Minibinder design against ribosomal protein bL12

The target was large ribosomal subunit protein bL12 from Nitrosospira multiformis. The site combined a largely hydrophobic surface on its N-terminal helices with a patch of nonpolar and basic side chains on its C-terminal helices.

Target sequence: MAIAKAEILDAIANMTVLELSQLIKEMEEKFGVSAAAAAVVAAAPAAGAAAAPAEEQTEFTVMLTAVGESKVNVIKVVRAVTGLGLKEAKDLVDGAPKPVKEGIAKADAEAIQKQLAEAGATAEIK

Starting binder, 64 residues forming two helices: SSPSIEELMAILEALMARDDELERILRRMRGSASEERREYAELYRRLERVQEAIFERIVAEENQ

Backbone model:
Amino acid sequence: MAIAKAEILDAIANMTVLELSQLIKEMEEKFGVSAAAAAVVAAAPAAGAAAAPAEEQTEFTVMLTAVGESKVNVIKVVRAVTGLGLKEAKDLVDGAPKPVKEGIAKADAEAIQKQLAEAGATAEIK
Amino acid sequence: SSPSIEELMAILEALMARDDELERILRRMRGSASEERREYAELYRRLERVQEAIFERIVAEENQ
């Protein structure tokens, strides 16, 4: 029988910390994650505000307006462009329509809009 | 045999909620040097790693 989402949520929510620890151990074995808690070290970002002229003098906001068919690919893009953790990016995508980035140059906003569109989402620049 | 994308997402969401709970517990234990705090911190870290693995599995399944 298929397990309903509510049953999965209730089962995990009602676990004691000991039971949760055991579940995590089993999941680590199933997904091959044991002891591989390497710290993710982002390469130092190029610190360079591109010297693009501020010809427009306005800052732009990229709004995620629709998620499309591949929510997880949109979450992946949101994580990449915002640096948010997995949960925060998922919450942003789940709460669409929502701003993804605010106060950025038009060229940057267009790049983010393009990336979101490639993931199947719809985004507007405001 | 394999869990569906929907089942994997439900598991991920449930684990994220427990992750938030553990973070709150750890914050209340701030300044404690107890073994209990250390055990919770280790569990928190492992839980986050499992979430990442499940997310990557979902992405792989959806793209193939």

All structures and outcomes described here were computational predictions, and none was checked by experiment.

In the starting complex, binder Leu8, Ile11, Leu15, Leu43, Leu47, Val50 and Ile54 covered the surface around target Ile12, Ile24, Met27 and Phe31. Binder Phe55 lay among target Val72, Ile75, Lys76 and Leu86. Each candidate was made from the best design so far and compared with it.

1. P3L, E7M and I58A together ranked higher and were kept. Binder Leu3 reached target Lys30, and Met7 rested against target Ile8, which the glutamate had only grazed. Ala58 gave up most of the contact with target Val72, but binder Met9 now met that residue, and binder Leu12 met target Leu86. The added nonpolar packing may have outweighed the loss, though no single mutation could be credited.

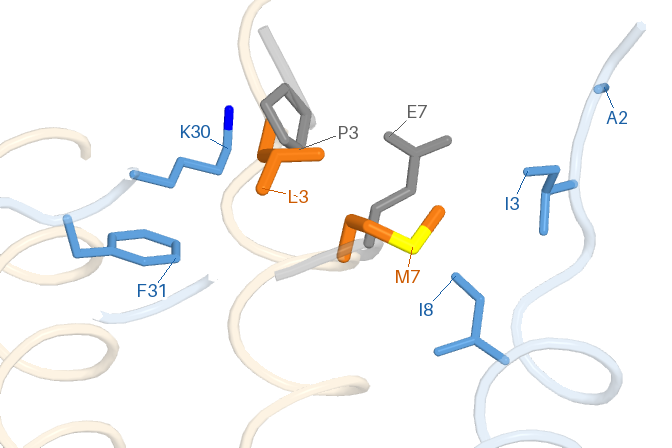
E7M and P3L near target Ile8, Lys30 and Phe31, with old side chains in gray, new ones in orange and target residues in blue. Dashes in these pictures mark polar contacts in a single prediction; some don't hold up in repeat predictions, and the text doesn't count them.

2. L15F, V50L and E52K were computed to be unfavorable. Binder Phe15 added contacts with target Leu20 and Leu23, and Leu50 with target Ile24. Lys52, however, lost the glutamate's salt bridge to target Arg79. The charge reversal may have cost more than the packing returned, or the larger side chains may have fitted poorly.

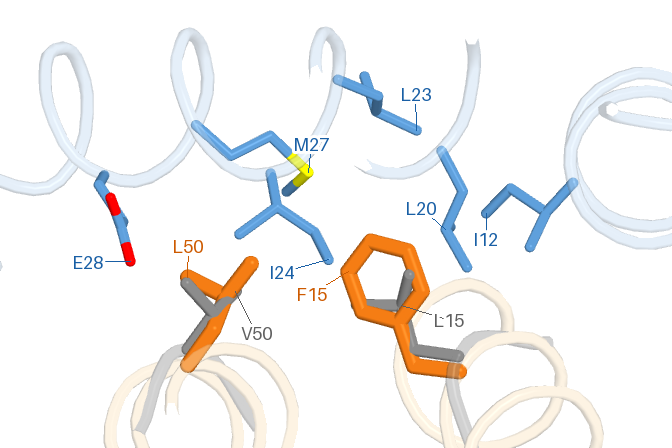
L15F and V50L among target Ile12, Leu20, Leu23, Ile24 and Met27.

3. S2P ranked higher and was carried forward. Neither serine nor proline held a steady contact with the target, so the interface did not explain the gain. Proline restricts the backbone and might have steadied the loop leading into the binder's first helix.

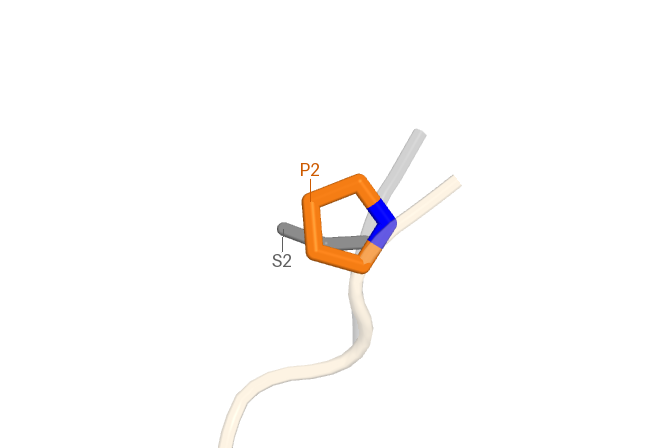
S2P on the binder, with no target residue near enough to draw.

4. The candidate with L3S, R18Q and E52D ranked lower. Binder Arg18 had hydrogen-bonded to the backbone of target Ile12 and Met15, and the shorter Gln18 lost the Met15 bond. Asp52 preserved the salt bridge to target Arg79, while binder position 3 had no lasting contact in either model. Reduced backbone bonding was therefore a plausible cause.

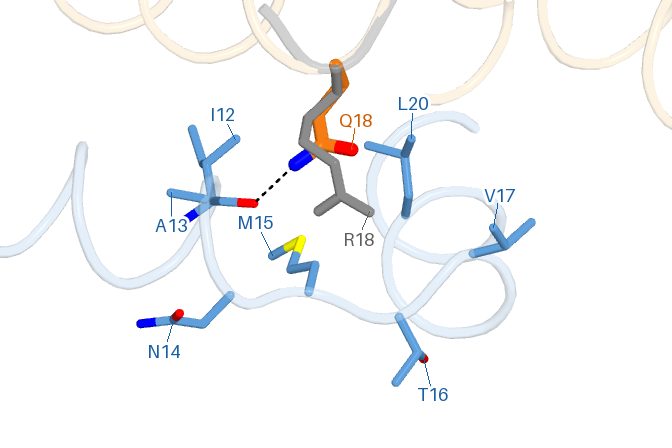
R18Q beside target Ile12, Met15 and Leu20.

5. M7E, E13D and E39R were computed to be unfavorable as a set. Binder Glu7 traded methionine's packing on target Ile8 for contact with target Ala2 and a hydrogen bond to the target's Ile3 backbone. Asp13 formed a salt bridge with target Lys90 but also sat near target Asp94, and Arg39 stayed off the interface. Lost hydrophobic contact and repulsion between the aspartates could both have contributed.

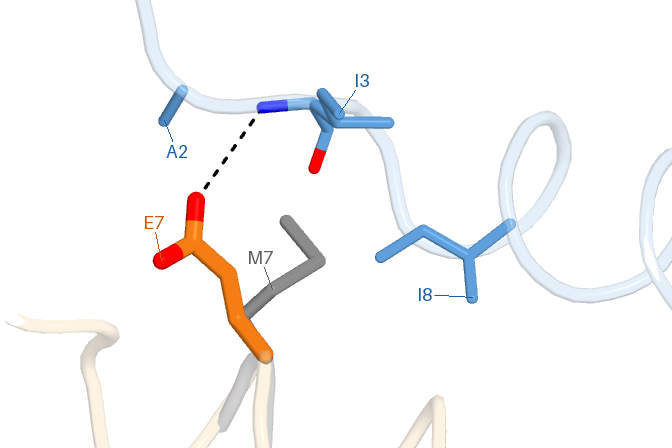
M7E next to target Ala2, Ile3 and Ile8.

6. With R18L, V59Y and E62N, the design ranked lower. Binder Leu18 touched target Ile12, but its side chain could not donate arginine's hydrogen bonds. Tyr59 spread from target Val72 onto Asn73 and Lys76, and Asn62 bonded to target Asn73 in place of Ser70. Binder Met7, Ala10 and Ala14 also lost packing, suggesting that the first helix sat less snugly.

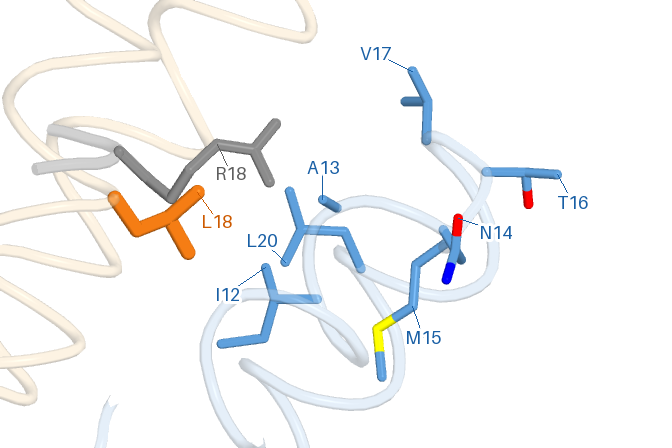
R18L with target Ile12, Met15 and Leu20.

7. R18E, L43Y and F55L ranked far lower. The candidate could not be placed reliably on the target, so its contacts were unknown. The mutations removed the binder's hydrogen-bond donor to the backbone of target Ile12 and Met15, enlarged the residue facing target Ser21 and Ile24, and took away the ring lying between target Val72 and Leu86. Any of these could have been responsible.

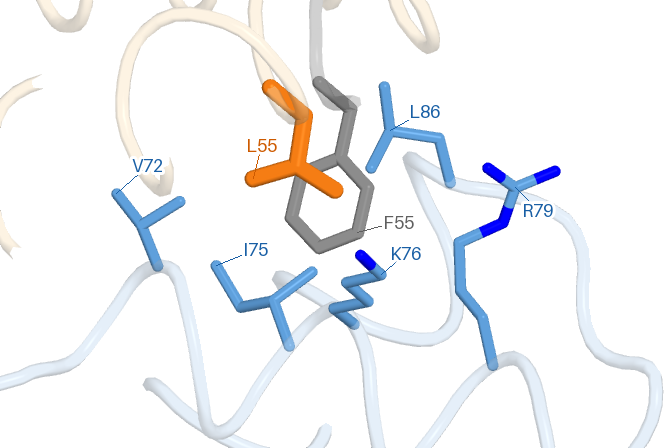
F55L among target Val72, Ile75, Lys76, Arg79 and Leu86.

8. A14G, M16L and A60E were computed to be favorable and joined the best design so far. Binder Gly14 only brushed target Leu9 and Ile12, where alanine had packed. Leu16 kept target Lys87 but left Leu86 and Lys90, and Glu60 made no steady contact. Elsewhere, binder Glu13 gained a salt bridge to target Lys5, while binder Leu3 and Ala10 regained target Lys30 and Ile8, respectively. Less bulk may have let the first helix settle differently.

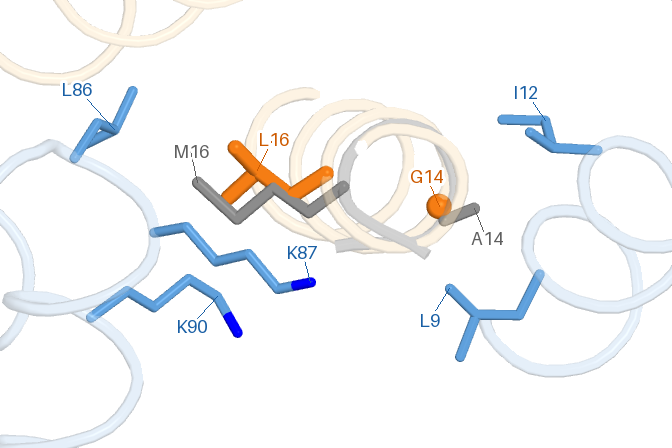
M16L and A14G near target Leu9, Ile12, Leu86, Lys87 and Lys90.

9. The combination of G14V, E21F and N63S was computed to be strongly unfavorable. Binder Val14 pressed against target Ile8, Leu9 and Ile12, while its neighbors Ala10 and Glu13 lost packing on that target helix, as though the branched side chain had wedged them away. Phe21 remained peripheral, and Ser63 lost asparagine's hydrogen bond to target Asn73.

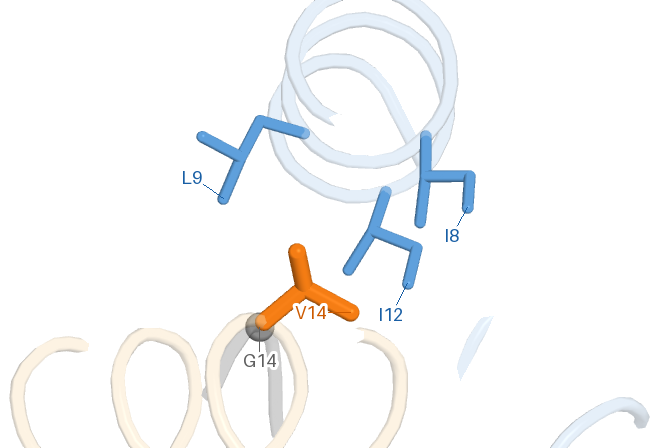
G14V facing target Ile8, Leu9 and Ile12.

10. R49A left the ranking essentially unchanged and was not kept. Binder Arg49 had leaned on target Val33, whereas alanine scarcely reached it or target Ala38. Because the mutation came alone, it suggested that this contact with a target loop contributed little.

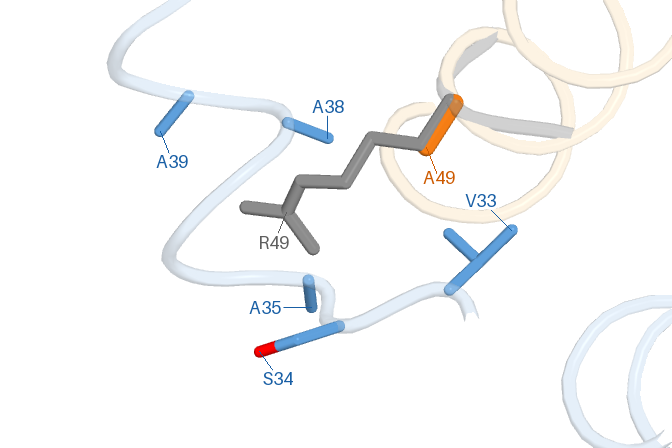
R49A beside target Val33, Ser34, Ala35 and Ala38.

11. L8F, E13A and E52K ranked far lower. No dependable binding arrangement emerged. Beforehand, binder Leu8 had packed against target Phe31, Glu13 had paired with target Lys5 and Lys90, and Glu52 with target Arg79. Removing both acids from this basic surface was a likely cause, although the bulkier Phe8 could also have interfered.

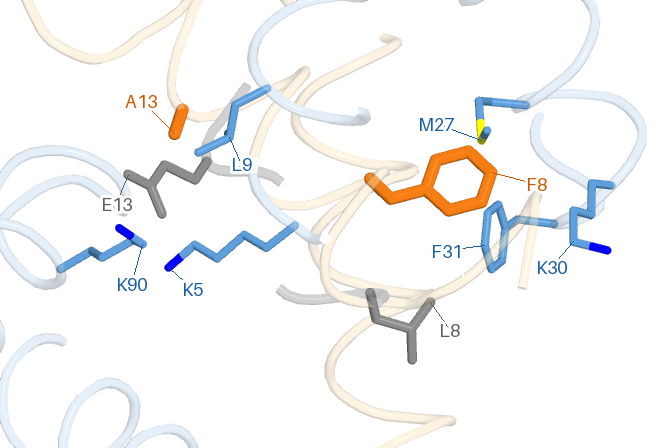
E13A and L8F, overlaid on the earlier design's pose, near target Lys5, Phe31 and Lys90.

12. E13I, I25V and A53R were computed to be strongly unfavorable. The binder's position was again uncertain. Isoleucine could not replace the salt bridges from binder Glu13 to target Lys5 and Lys90. Binder Ile25 had been marginal to the interface, but Arg53 put a long, charged side chain where alanine had skimmed target Phe31 and Val33, which may have added to the penalty.

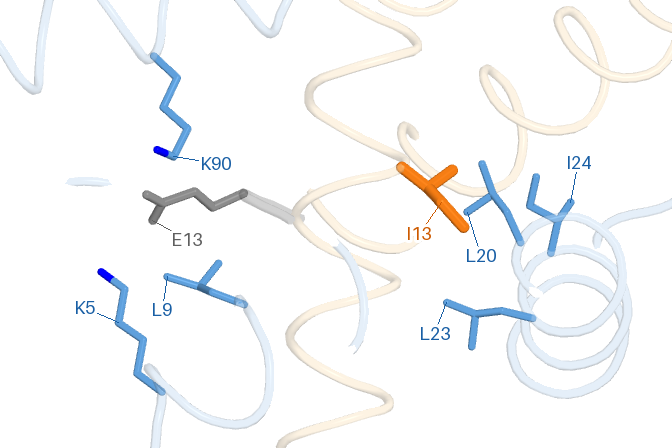
E13I, overlaid on the earlier design's pose, near target Lys5, Leu9 and Lys90.

13. A candidate carrying L12V, D20Y and V59S ranked far lower. Binder Val12 largely withdrew from target Leu86, and Ser59 exchanged packing on target Val72 and Lys76 for a hydrogen bond to that lysine. Tyr20 lost the salt bridge to target Lys87 but bonded to target Asp91, while binder Asp19 and Glu23 took up the lysine. The new polar contacts apparently did not offset the lost packing and the broken pairing of binder Glu13 with target Lys90.

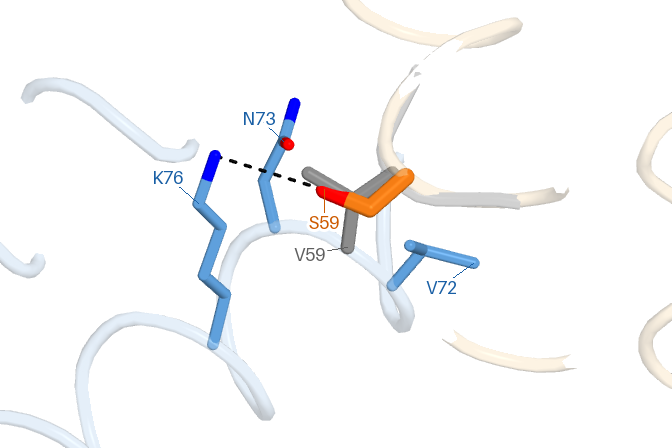
V59S next to target Val72, Asn73 and Lys76.

14. S1P, A10M and L43W together were computed to be strongly unfavorable. Binder Trp43 kept leucine's partners, added target Val17 and Leu20, and hydrogen-bonded to target Ser21. Yet binder Arg18, Tyr40 and Arg46 lost packing in the same area, so the large ring may have displaced them. Met10 shifted from target Ile8 to Leu9, and Pro1 stayed out of steady contact.

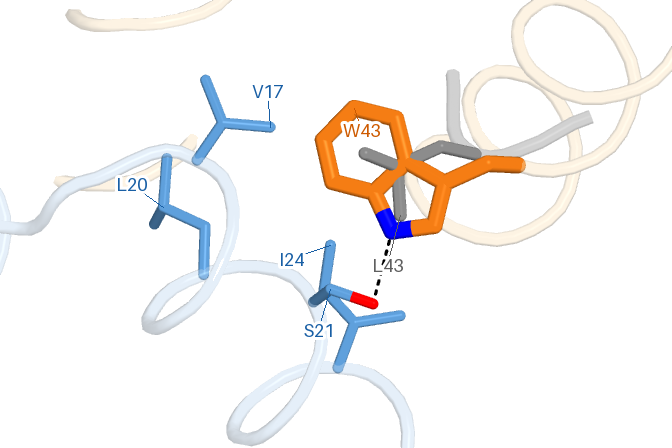
L43W against target Val17, Leu20, Ser21 and Ile24.

15. S32D ranked about level with the best design so far and was not adopted. The position lay in the loop joining the binder's helices, away from the target with either side chain. Binder Val59 lost contact with target Lys76 at no evident cost.

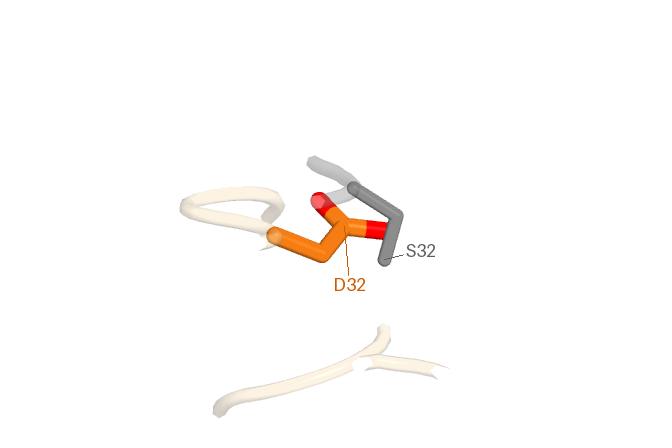
S32D on the binder, with no target residue within drawing distance.

16. E42R was computed to be roughly neutral and was left out. Binder Glu42 had only grazed target Ala35, and arginine found no lasting partner, consistent with charge mattering little here. A new backbone hydrogen bond between binder Leu16 and target Lys87 brought no clear benefit.

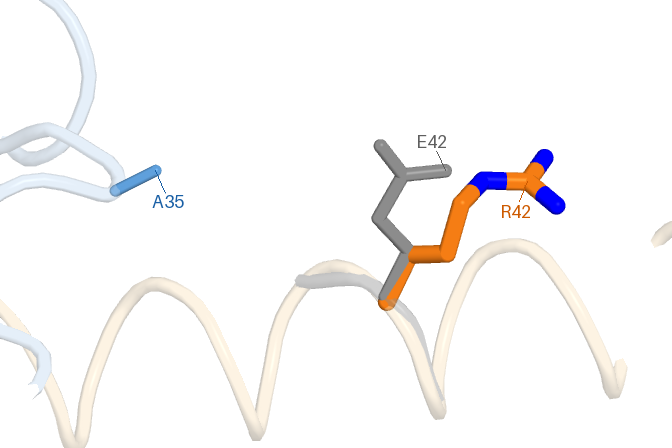
E42R near target Ala35.

17. L3P, L22V and E48R ranked lower. Binder Pro3 lost leucine's contact with target Lys30, while positions 22 and 48 had no steady target contacts before or after. Binder Leu43 and Val59 also slipped off target Ile24 and Lys76, respectively, so the decline may have reflected scattered losses of packing.

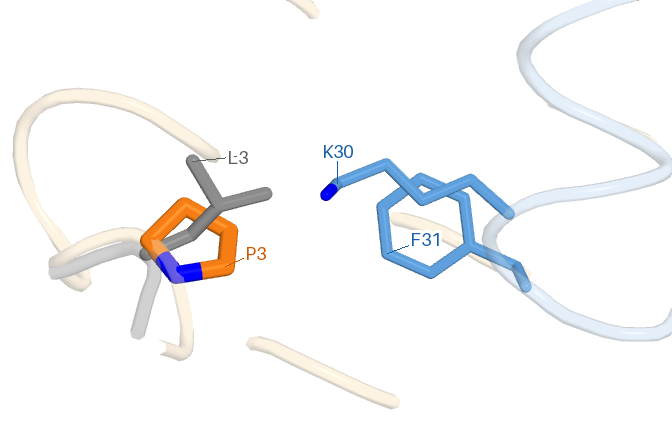
L3P beside target Lys30 and Phe31.

18. E13D, L16E and Q51P ranked far lower. Binder Asp13 kept the salt bridges to target Lys5 and Lys90 but lost glutamate's packing, including on target Leu9. Glu16 added a salt bridge to target Lys90. Pro51, like glutamine, hardly touched the target, but proline breaks helical hydrogen bonding and may have distorted the second helix, where binder Arg49 and Val50 lost contacts.

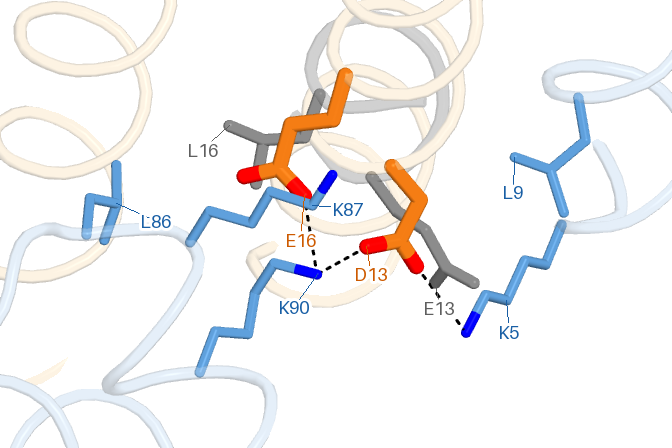
E13D and L16E near target Lys5, Leu9, Lys87 and Lys90.

The best design overall was candidate 8, which carried S2P, P3L, E7M, A14G, M16L, I58A and A60E. It ranked far higher than the start, and its interface was predicted with confidence.

Final sequence: SPLSIEMLMAILEGLLARDDELERILRRMRGSASEERREYAELYRRLERVQEAIFERAVEEENQ

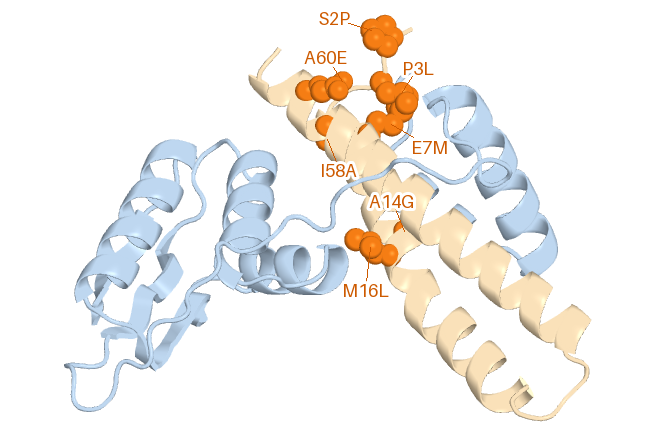
The whole final complex, with the target in pale blue, the binder in pale orange and side chains that differ from the start as orange spheres.

The predictions favored a binder that engaged both target regions through nonpolar packing. On the N-terminal side, binder Leu3, Met7, Leu8, Ile11, Leu43, Leu47, Val50 and Ile54 supplied medium-sized hydrophobic side chains around target Ile8, Ile24, Met27, Lys30 and Phe31. On the C-terminal side, binder Met9, Leu12, Val59 and the aromatic Phe55 covered target Val72, Ile75 and Leu86.

Around that packing, the favored designs kept acids at binder positions 13, 20 and 52, facing target Lys5 and Lys90, Lys87, and Arg79, respectively. They also kept binder Arg18 as a donor to the target's backbone, and binder Glu62 and Asn63 as partners for target Ser70 and Asn73. Proline at binder position 2 was the only gain isolated by a single mutation, while R49A, S32D and E42R made little difference.

The predictions argued against bulk at binder positions 10, 14 and 43, replacing Glu13 or Arg18, lysine at 52, smaller side chains at 12 and 55, and proline within the second helix. These cautions were inferred from combined mutations. Several candidates gained contacts and still ranked lower, so the predictions appeared to favor side chains that fitted without disturbing their neighbors.